Researcher: The target is an HTH LytTR-type domain-containing protein from Ligilactobacillus, possibly just one domain of it: MKYQFKADSGVNETNVLITAQTKNHEVDEIERALEKIQEGSQIITINVHQAVYRIHFNEIIFVDVWGDYTTIHLLERNFKIHQPLHKIEEQLQDDRFVRGSRSLILNLDFVEKFRSSFSGTYLVEMANHQKVAISRRYWKKVKERVFQK

The starting design is a 63-residue minibinder: SKEERKEAILITKLIKKNEFNDALDDTDERIKKSGKEADKILKKILKEQLRPMEDFFKELLSQ

Predicted starting complex, target first:
Amino acid sequence: MKYQFKADSGVNETNVLITAQTKNHEVDEIERALEKIQEGSQIITINVHQAVYRIHFNEIIFVDVWGDYTTIHLLERNFKIHQPLHKIEEQLQDDRFVRGSRSLILNLDFVEKFRSSFSGTYLVEMANHQKVAISRRYWKKVKERVFQK
Amino acid sequence: SKEERKEAILITKLIKKNEFNDALDDTDERIKKSGKEADKILKKILKEQLRPMEDFFKELLSQ
């Protein structure tokens, strides 16, 4: 097997092209390794008190902020951290995540239903009976991502 | 029921938090356009009210 790296300032993401006579065992092994790398790129790592937690994107229901603390909500637990929301947003680079307000990021994969809005507040029911509020300034983008895919 | 009361308190909490977020967004936009000191002071006051509001709802939900 041979491989090369070529820098190309015209691309927006890393591309991998595998060329072989057939899709053989060697190609399958390379594909499995690439999938494992992609799984690792879908993890956020956080520190809570002296423990390190690795959280996969598919475990995160939503992230919200109250005061100085950001809370990452999972199905069975949450993690409260002292980090600004935009730093978390930078680590959550995936189309499943959308900003719902200045204090909210939600995972669209965990949206269960939308409730009637009032006074520019759009209530969304997430998994495990958890609820979030989407603000009027963010609603158009959230609606487009949910309803026009 | 206790569950219905907790849900109503949670929904009220979410609505109130969103009202503060909207006010902060409006204030940020005015600061960008004009930079007036009064708007910067208003933003600071709004942020300072969020913690007492959070503590209030935390107490209600603990009952």

How does it sit?

Modeller: Its first helix makes most of the contact. Leu14 rests against the target's Leu123, Lys131 and Val132, while a run of acidic residues from Asp22 to Glu29 meets the target's Arg102, Arg136 and Arg137. The second helix reaches the target's Trp66 and Asp68. Every structure here, and every gain, loss or tie, is a computational estimate rather than a measurement.

Researcher: Each substitution is in the binder, and each design is compared with the baseline, the best so far. Take glutamate 7 to glutamine with arginine 51 to tyrosine. Glu7 forms salt bridges with the target's Arg115 and Lys131, and Arg51 with its Asp68. Does the pair favour binding or disfavour it?

Modeller: The prediction disfavours it, and no reliable pose emerges. Both substitutions remove a charge that complements the target, so either could be responsible.

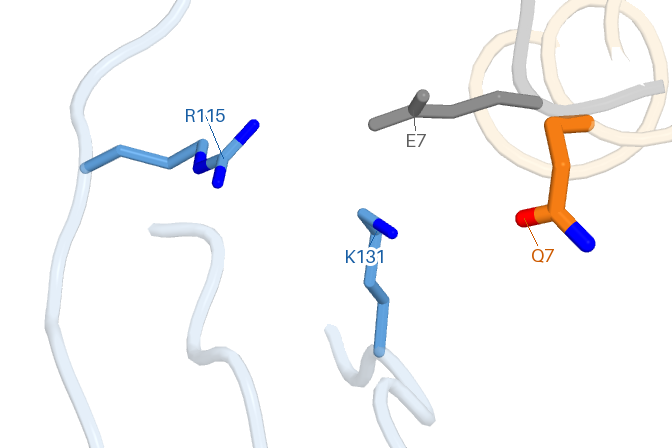
Glutamate 7 to glutamine near Arg115 and Lys131, with the old side chain gray, the new one orange and target residues blue. Dashes in these pictures mark polar contacts in a single prediction; the text counts only contacts that most of the models share.

Researcher: Now glutamate 7 to lysine with glutamate 29 to leucine. Glu7 pairs with the target's Arg115 and Lys131, Glu29 with its Arg137. Gain, loss or neutral?

Modeller: A large predicted loss, with the binder's placement uncertain. Lysine would bring positive charge to a positive patch, and leucine cannot form a salt bridge.

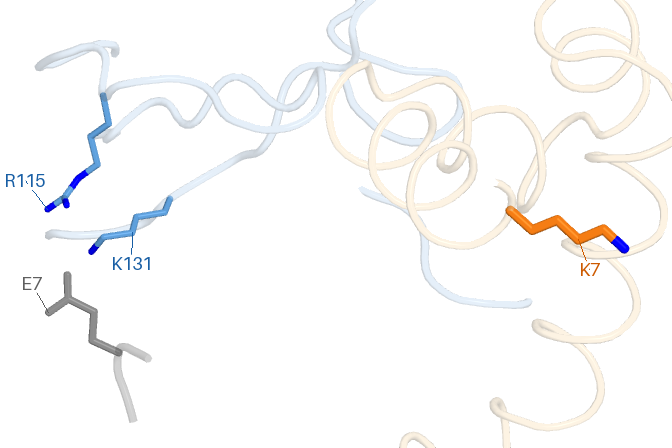
Glutamate 7 to lysine, laid onto the earlier pose, near the target's Arg115 and Lys131.

Researcher: Imagine isoleucine 11 to methionine with glutamate 54 to alanine. Ile11 grazes the target's Leu123 and Lys131, and Glu54 lies against its Trp66. How would affinity compare?

Modeller: Lower, as computed, and without a trustworthy pose. Alanine may leave the tryptophan less covered, or flexible methionine may fit less well than isoleucine.

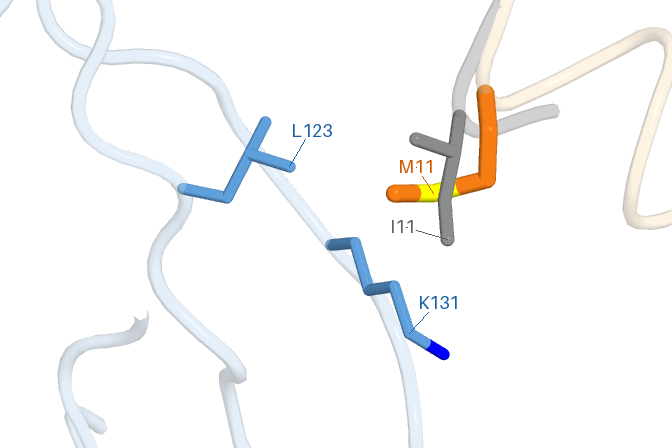
Isoleucine 11 to methionine beside the target's Leu123 and Lys131.

Researcher: Does alanine 38 to serine hurt binding? Ala38, in the second helix, has no lasting contact with the target.

Modeller: No, it is predicted to help, and this becomes the baseline. Ser38 also stays clear of the target. Asp25 gains a salt bridge to the target's Arg137, while Glu7 loses its bridge to Lys131 and Arg51 its bridge to Asp68. These shifts don't explain the gain.

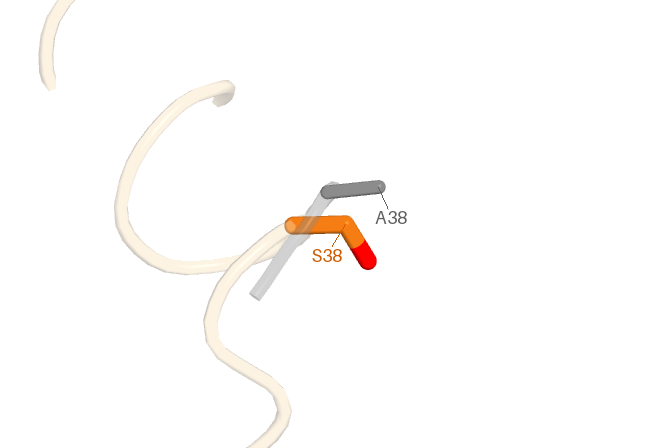
Alanine 38 to serine, with no target residue close enough to draw.

Researcher: Would lysine 13 to tyrosine, glutamate 29 to glutamine and glutamate 54 to methionine make the binder better? Lys13 and Glu54 touch the target's Trp66, and Glu29 pairs with its Arg137.

Modeller: Probably not; the prediction is far worse and offers no dependable pose. Losing the charge at 29 may matter, as may reshaping the surface against the tryptophan.

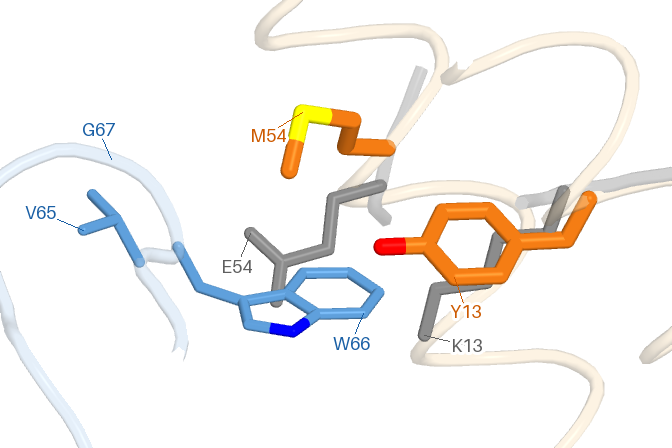
Glutamate 54 to methionine and lysine 13 to tyrosine around the target's Val65, Trp66 and Gly67.

Researcher: Consider lysine 17 to tyrosine with lysine 47 to aspartate. Lys17 hydrogen-bonds to the target's Val65 backbone and lies along Trp66; Lys47 sits near the like-charged target Arg102. Does this favour binding?

Modeller: The model strongly disfavours it and cannot place the binder with confidence. Aspartate should ease the repulsion, so I suspect the rigid tyrosine cannot stand in for lysine, though aspartate could also weaken the helix.

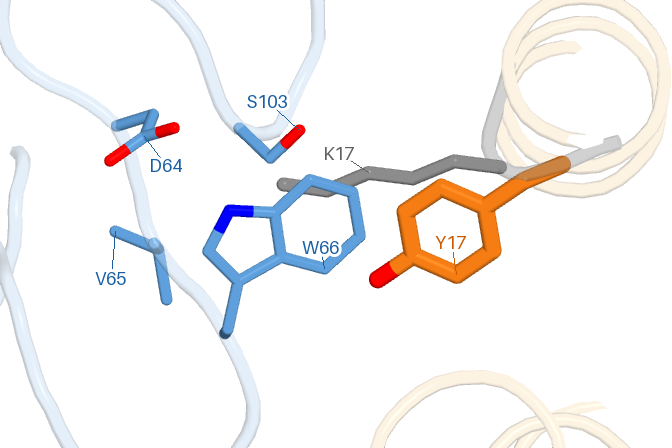
Lysine 17 to tyrosine near the target's Asp64, Val65, Trp66 and Ser103.

Researcher: How would you label isoleucine 11 to lysine? In the baseline, Ile11 rests on the target's Leu123.

Modeller: A predicted loss. Lys11 still reaches Leu123, and Asn21 gains a hydrogen bond to the target's Ser101, but salt bridges from Glu7 to Arg115 and Asp25 to Arg137 disappear. A positive charge probably suits this nonpolar spot poorly, with the target's Lys131 nearby.

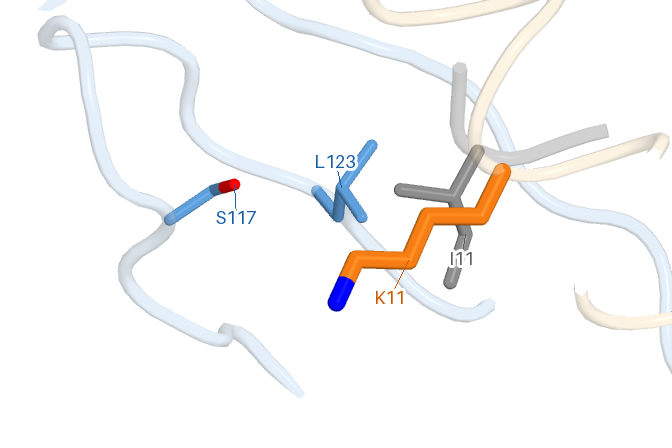
Isoleucine 11 to lysine beside the target's Ser117 and Leu123.

Researcher: Picture leucine 10 to phenylalanine with asparagine 21 to aspartate. Leu10 leans on the target's Lys131; Asn21 touches its Arg102 and hydrogen-bonds to Ser103. Where does affinity go?

Modeller: Higher in the prediction, so both enter the baseline. Phe10 only brushes Lys131, while Asp21 keeps the asparagine's contacts. Glu7 regains its bridge to Lys131, and Glu54 hydrogen-bonds to the target's Gly67 backbone. Negative charge beside Arg102 is a plausible benefit, but neither substitution is isolated.

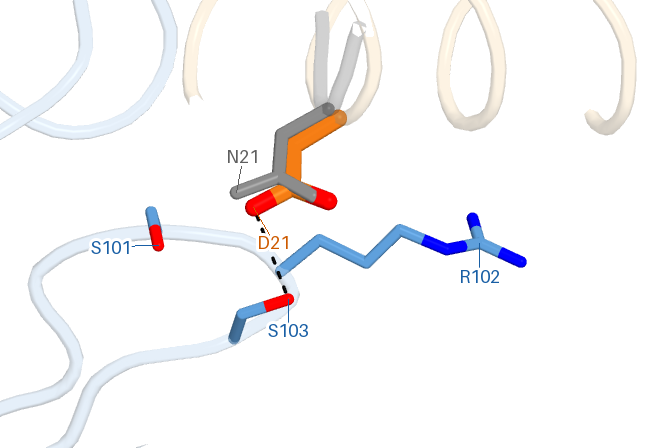
Asparagine 21 to aspartate beside the target's Ser101, Arg102 and Ser103.

Researcher: Do lysine 13 to alanine, glutamate 29 to aspartate and lysine 47 to glutamate hurt binding? Lys13 touches the target's Trp66, Glu29 pairs with its Arg137, and Lys47 now has no stable partner.

Modeller: No, they are predicted to help, and all are carried forward. Ala13 hardly reaches Trp66, Asp29 keeps the salt bridge, and Glu47 makes no lasting contact. A more negative binder may suit this arginine-rich surface.

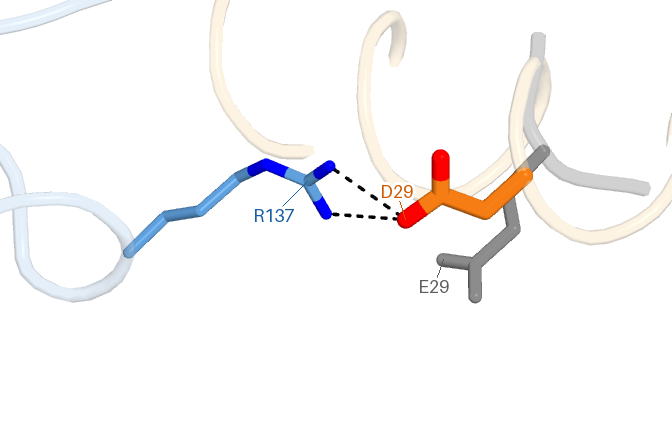
Glutamate 29 to aspartate facing the target's Arg137.

Researcher: Would serine 1 to glycine, isoleucine 15 to valine and aspartate 29 to glutamate improve it? Ser1 is off the interface, Ile15 contacts the target's Phe118 and Thr121, and Asp29 pairs with its Arg137.

Modeller: Probably not; it computes as much worse, with no credible pose. Valine is shorter and a poorer helix former, and aspartate's reach may fit better at 29. Earlier baselines tolerate glutamate there, however, so the cause is unclear.

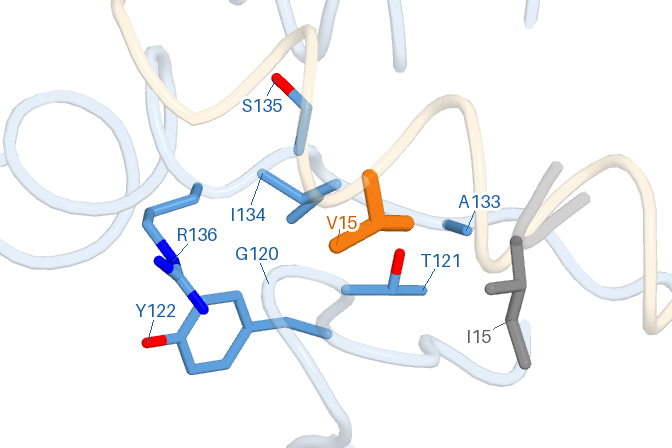
Isoleucine 15 to valine, laid onto the earlier pose, with target residues including Thr121, Ala133 and Ser135.

Researcher: Take phenylalanine 10 to valine with lysine 17 to isoleucine. Phe10 skims the target's Lys131, and Lys17 contacts its Val65 backbone and Trp66. Favourable or unfavourable?

Modeller: Strongly unfavourable, by prediction. Val10 still skims Lys131. Ile17 touches Trp66 but has no side-chain donor for Val65. Further along, Asp22 and Asp25 lose hydrogen bonds to the target's Ser135 and Tyr138, suggesting that the helix sits differently.

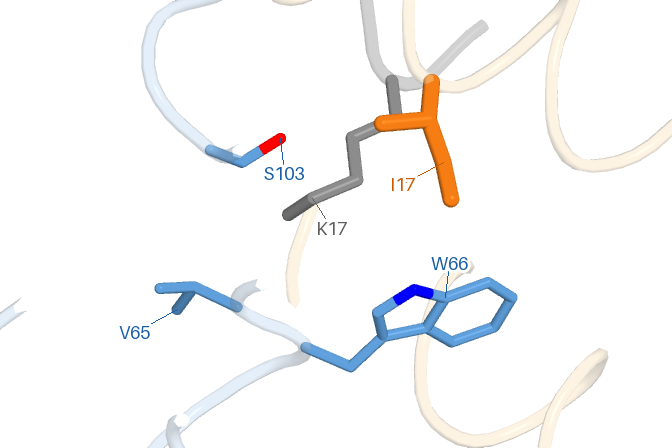
Lysine 17 to isoleucine near the target's Val65, Trp66 and Ser103.

Researcher: Label leucine 14 to isoleucine with lysine 17 to histidine. Leu14 sits on the target's Val132 and Ala133, and Lys17 again meets Val65 and Trp66.

Modeller: A large computed loss. Ile14 spreads onto the target's Leu123 and Lys131, and His17 keeps both of lysine's interactions, but Asp25 loses its bond to the target's Tyr138. The hydrogen bond at 17 is not enough for this design; lysine's length or charge, or leucine's shape, may count too.

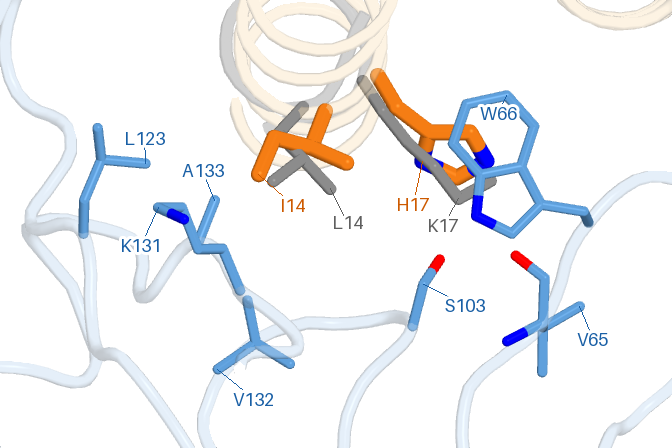
Leucine 14 to isoleucine and lysine 17 to histidine, with target residues including Val65, Trp66, Leu123 and Val132.

Researcher: Imagine aspartate 21 to methionine, aspartate 22 to alanine and arginine 51 to lysine. Asp21 contacts the target's Arg102 and Ser103. Asp22 hydrogen-bonds to its Ser135 and the backbone of Arg136 and Arg137, and Arg51 again pairs with its Asp68. How does affinity compare?

Modeller: It is expected to be far lower. Met21 touches Arg102 but loses Ser103, Ala22 has no lasting contact, and Lys51 scarcely reaches Asp68. Dismantling the polar network probably costs more than the shifted packing elsewhere repays.

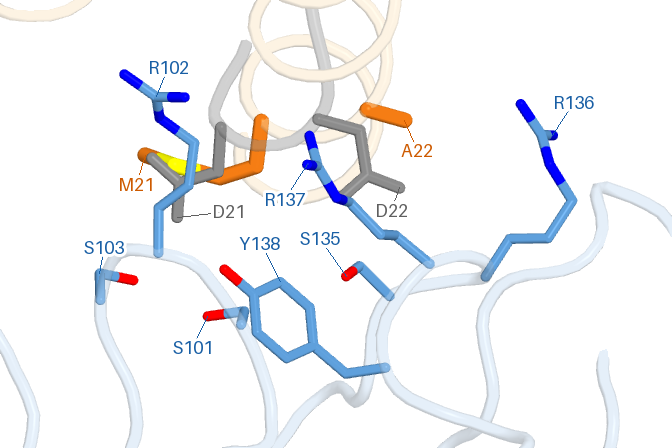
Aspartate 21 to methionine and aspartate 22 to alanine, facing target residues Ser101 to Ser103 and Ser135 to Tyr138.

Researcher: Does aspartate 28 to serine hurt? Asp28 forms a salt bridge with the target's Arg102.

Modeller: Yes, it hurts predicted binding. Ser28 only grazes the arginine, and Asn18 loses a hydrogen bond to the target's Thr121. With no other substitution involved, this is good evidence that the acid contributes.

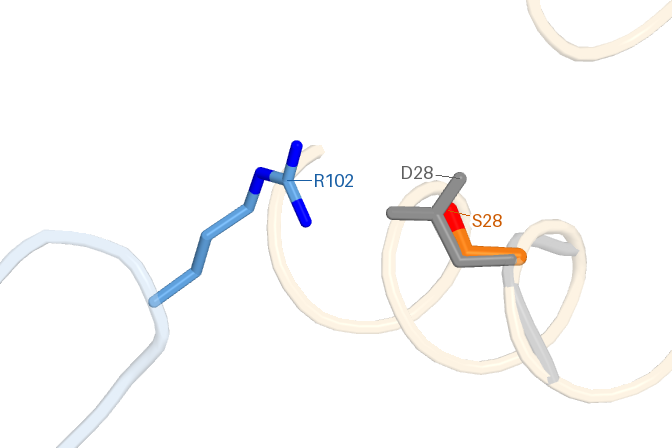
Aspartate 28 to serine facing the target's Arg102.

Researcher: Would threonine 12 to isoleucine with isoleucine 15 to glutamine make it better? Thr12 has no regular partner, and Ile15 lies against the target's Phe118 and Thr121.

Modeller: Probably not; predicted binding looks unchanged, and the baseline stays. Ile12 remains off the interface, and Gln15 keeps Thr121 while giving up Phe118. That aromatic contact seems dispensable, unless the substitutions offset each other.

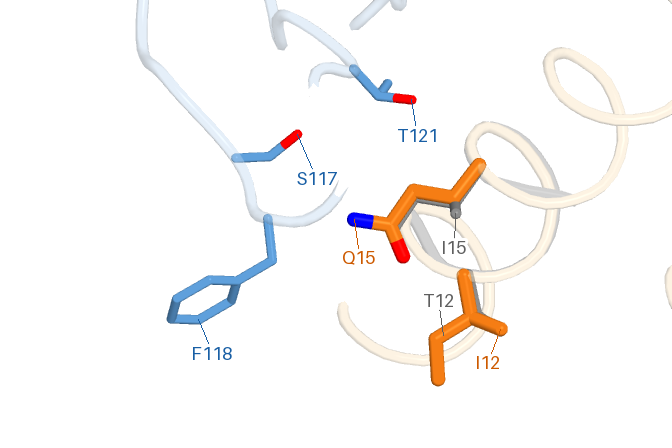
Isoleucine 15 to glutamine and threonine 12 to isoleucine near the target's Ser117, Phe118 and Thr121.

Researcher: Does aspartate 26 to asparagine favour or disfavour binding? Asp26 pairs with the target's Arg137.

Modeller: Neither, the prediction suggests, so Asp26 stays. Asn26 replaces the salt bridge with a hydrogen bond. That may suffice because the binder's neighbouring acids already offer Arg137 negative charge.

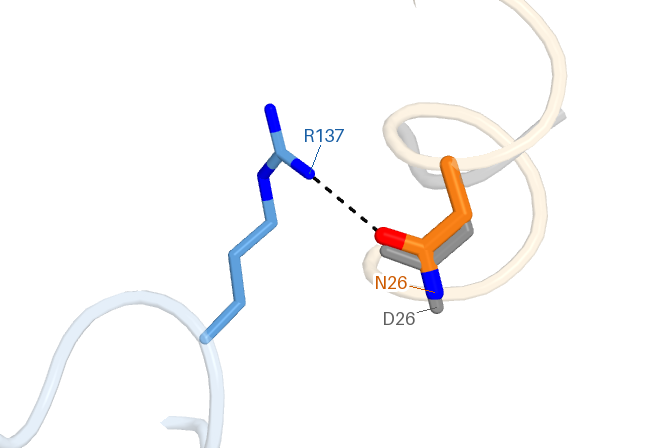
Aspartate 26 to asparagine facing the target's Arg137.

Researcher: Label asparagine 18 to alanine with proline 52 to alanine. Asn18 hydrogen-bonds to the target's Thr121 and Ala133 backbone and touches Ser135. Pro52, in the second helix, has no persistent target contact.

Modeller: A predicted gain, giving a new baseline. Ala18 keeps only the Ser135 contact, and Ala52 stays off the interface. Ile11 and Leu14 gain contact with the target's Lys131, and Glu19 hydrogen-bonds to its Ser119. Alanine favours helices more than either old residue, which might outweigh the lost hydrogen bonds; the credit is the pair's.

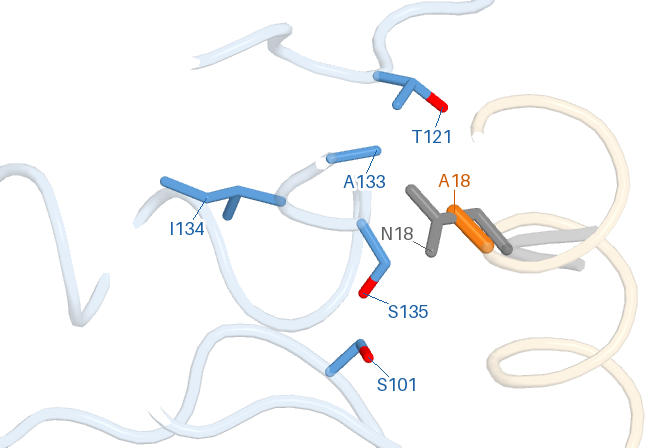
Asparagine 18 to alanine among target residues including Thr121, Ala133 and Ser135.

Researcher: Suppose aspartate 22 to tryptophan with lysine 43 to tyrosine. Asp22 bonds to the target's Ser135 and the backbone just beyond, while Lys43 sits near its like-charged Arg102. What happens to affinity?

Modeller: Modelled affinity falls. Tyr43 hydrogen-bonds to Arg102, but Trp22 merely leans on the target's Arg136, and Asp26 loses its bridge to Arg137. A bulky ring probably cannot replace a small carboxylate accepting backbone hydrogen bonds.

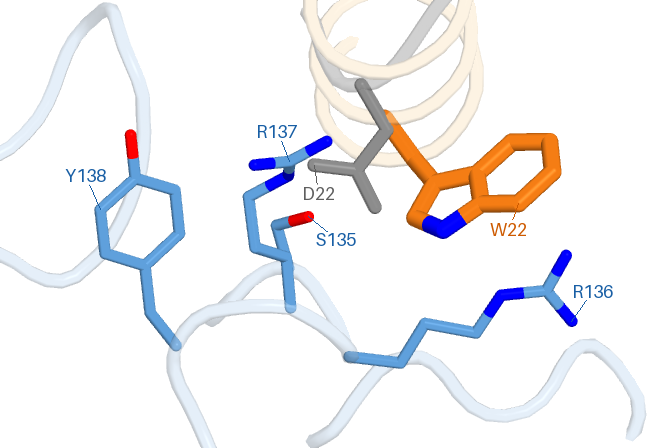
Aspartate 22 to tryptophan beside the target's Ser135, Arg136, Arg137 and Tyr138.

Researcher: Which design is best overall, and what does this target want?

Modeller: The best carries Phe10, Ala13, Ala18, Asp21, Asp29, Ser38, Glu47 and Ala52. It has a confidently modelled interface and is predicted to be far better than the start: SKEERKEAIFITALIKKAEFDDALDDTDDRIKKSGKESDKILKKILEEQLRAMEDFFKELLSQ

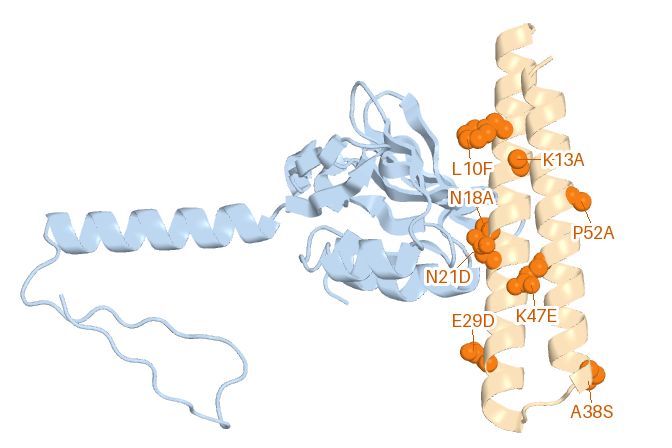
The final complex, target pale blue and binder pale orange, with side chains that differ from the start as orange spheres.

Modeller: The predictions favour an acidic helical face against the target's arginines: Asp21, Asp25 and Asp28 around Arg102, Asp25 and Asp29 at Arg137, and Asp22 bonding to Ser135 and the adjoining backbone. Position 26 also accepts a neutral amide.

They favour nonpolar Ile11 and Leu14 over the target's Leu123, Lys131 and Val132, with acidic Glu7 beside Lys131. Lys17 and Glu54 meet the target around Trp66, Arg51 pairs with its Asp68, and small side chains serve at 13 and 18.

They argue against lysine at 11 and serine at 28. Removing the acids at 7, 22 or 29, or replacing Lys17, also looks best avoided, though that evidence comes only from combined substitutions.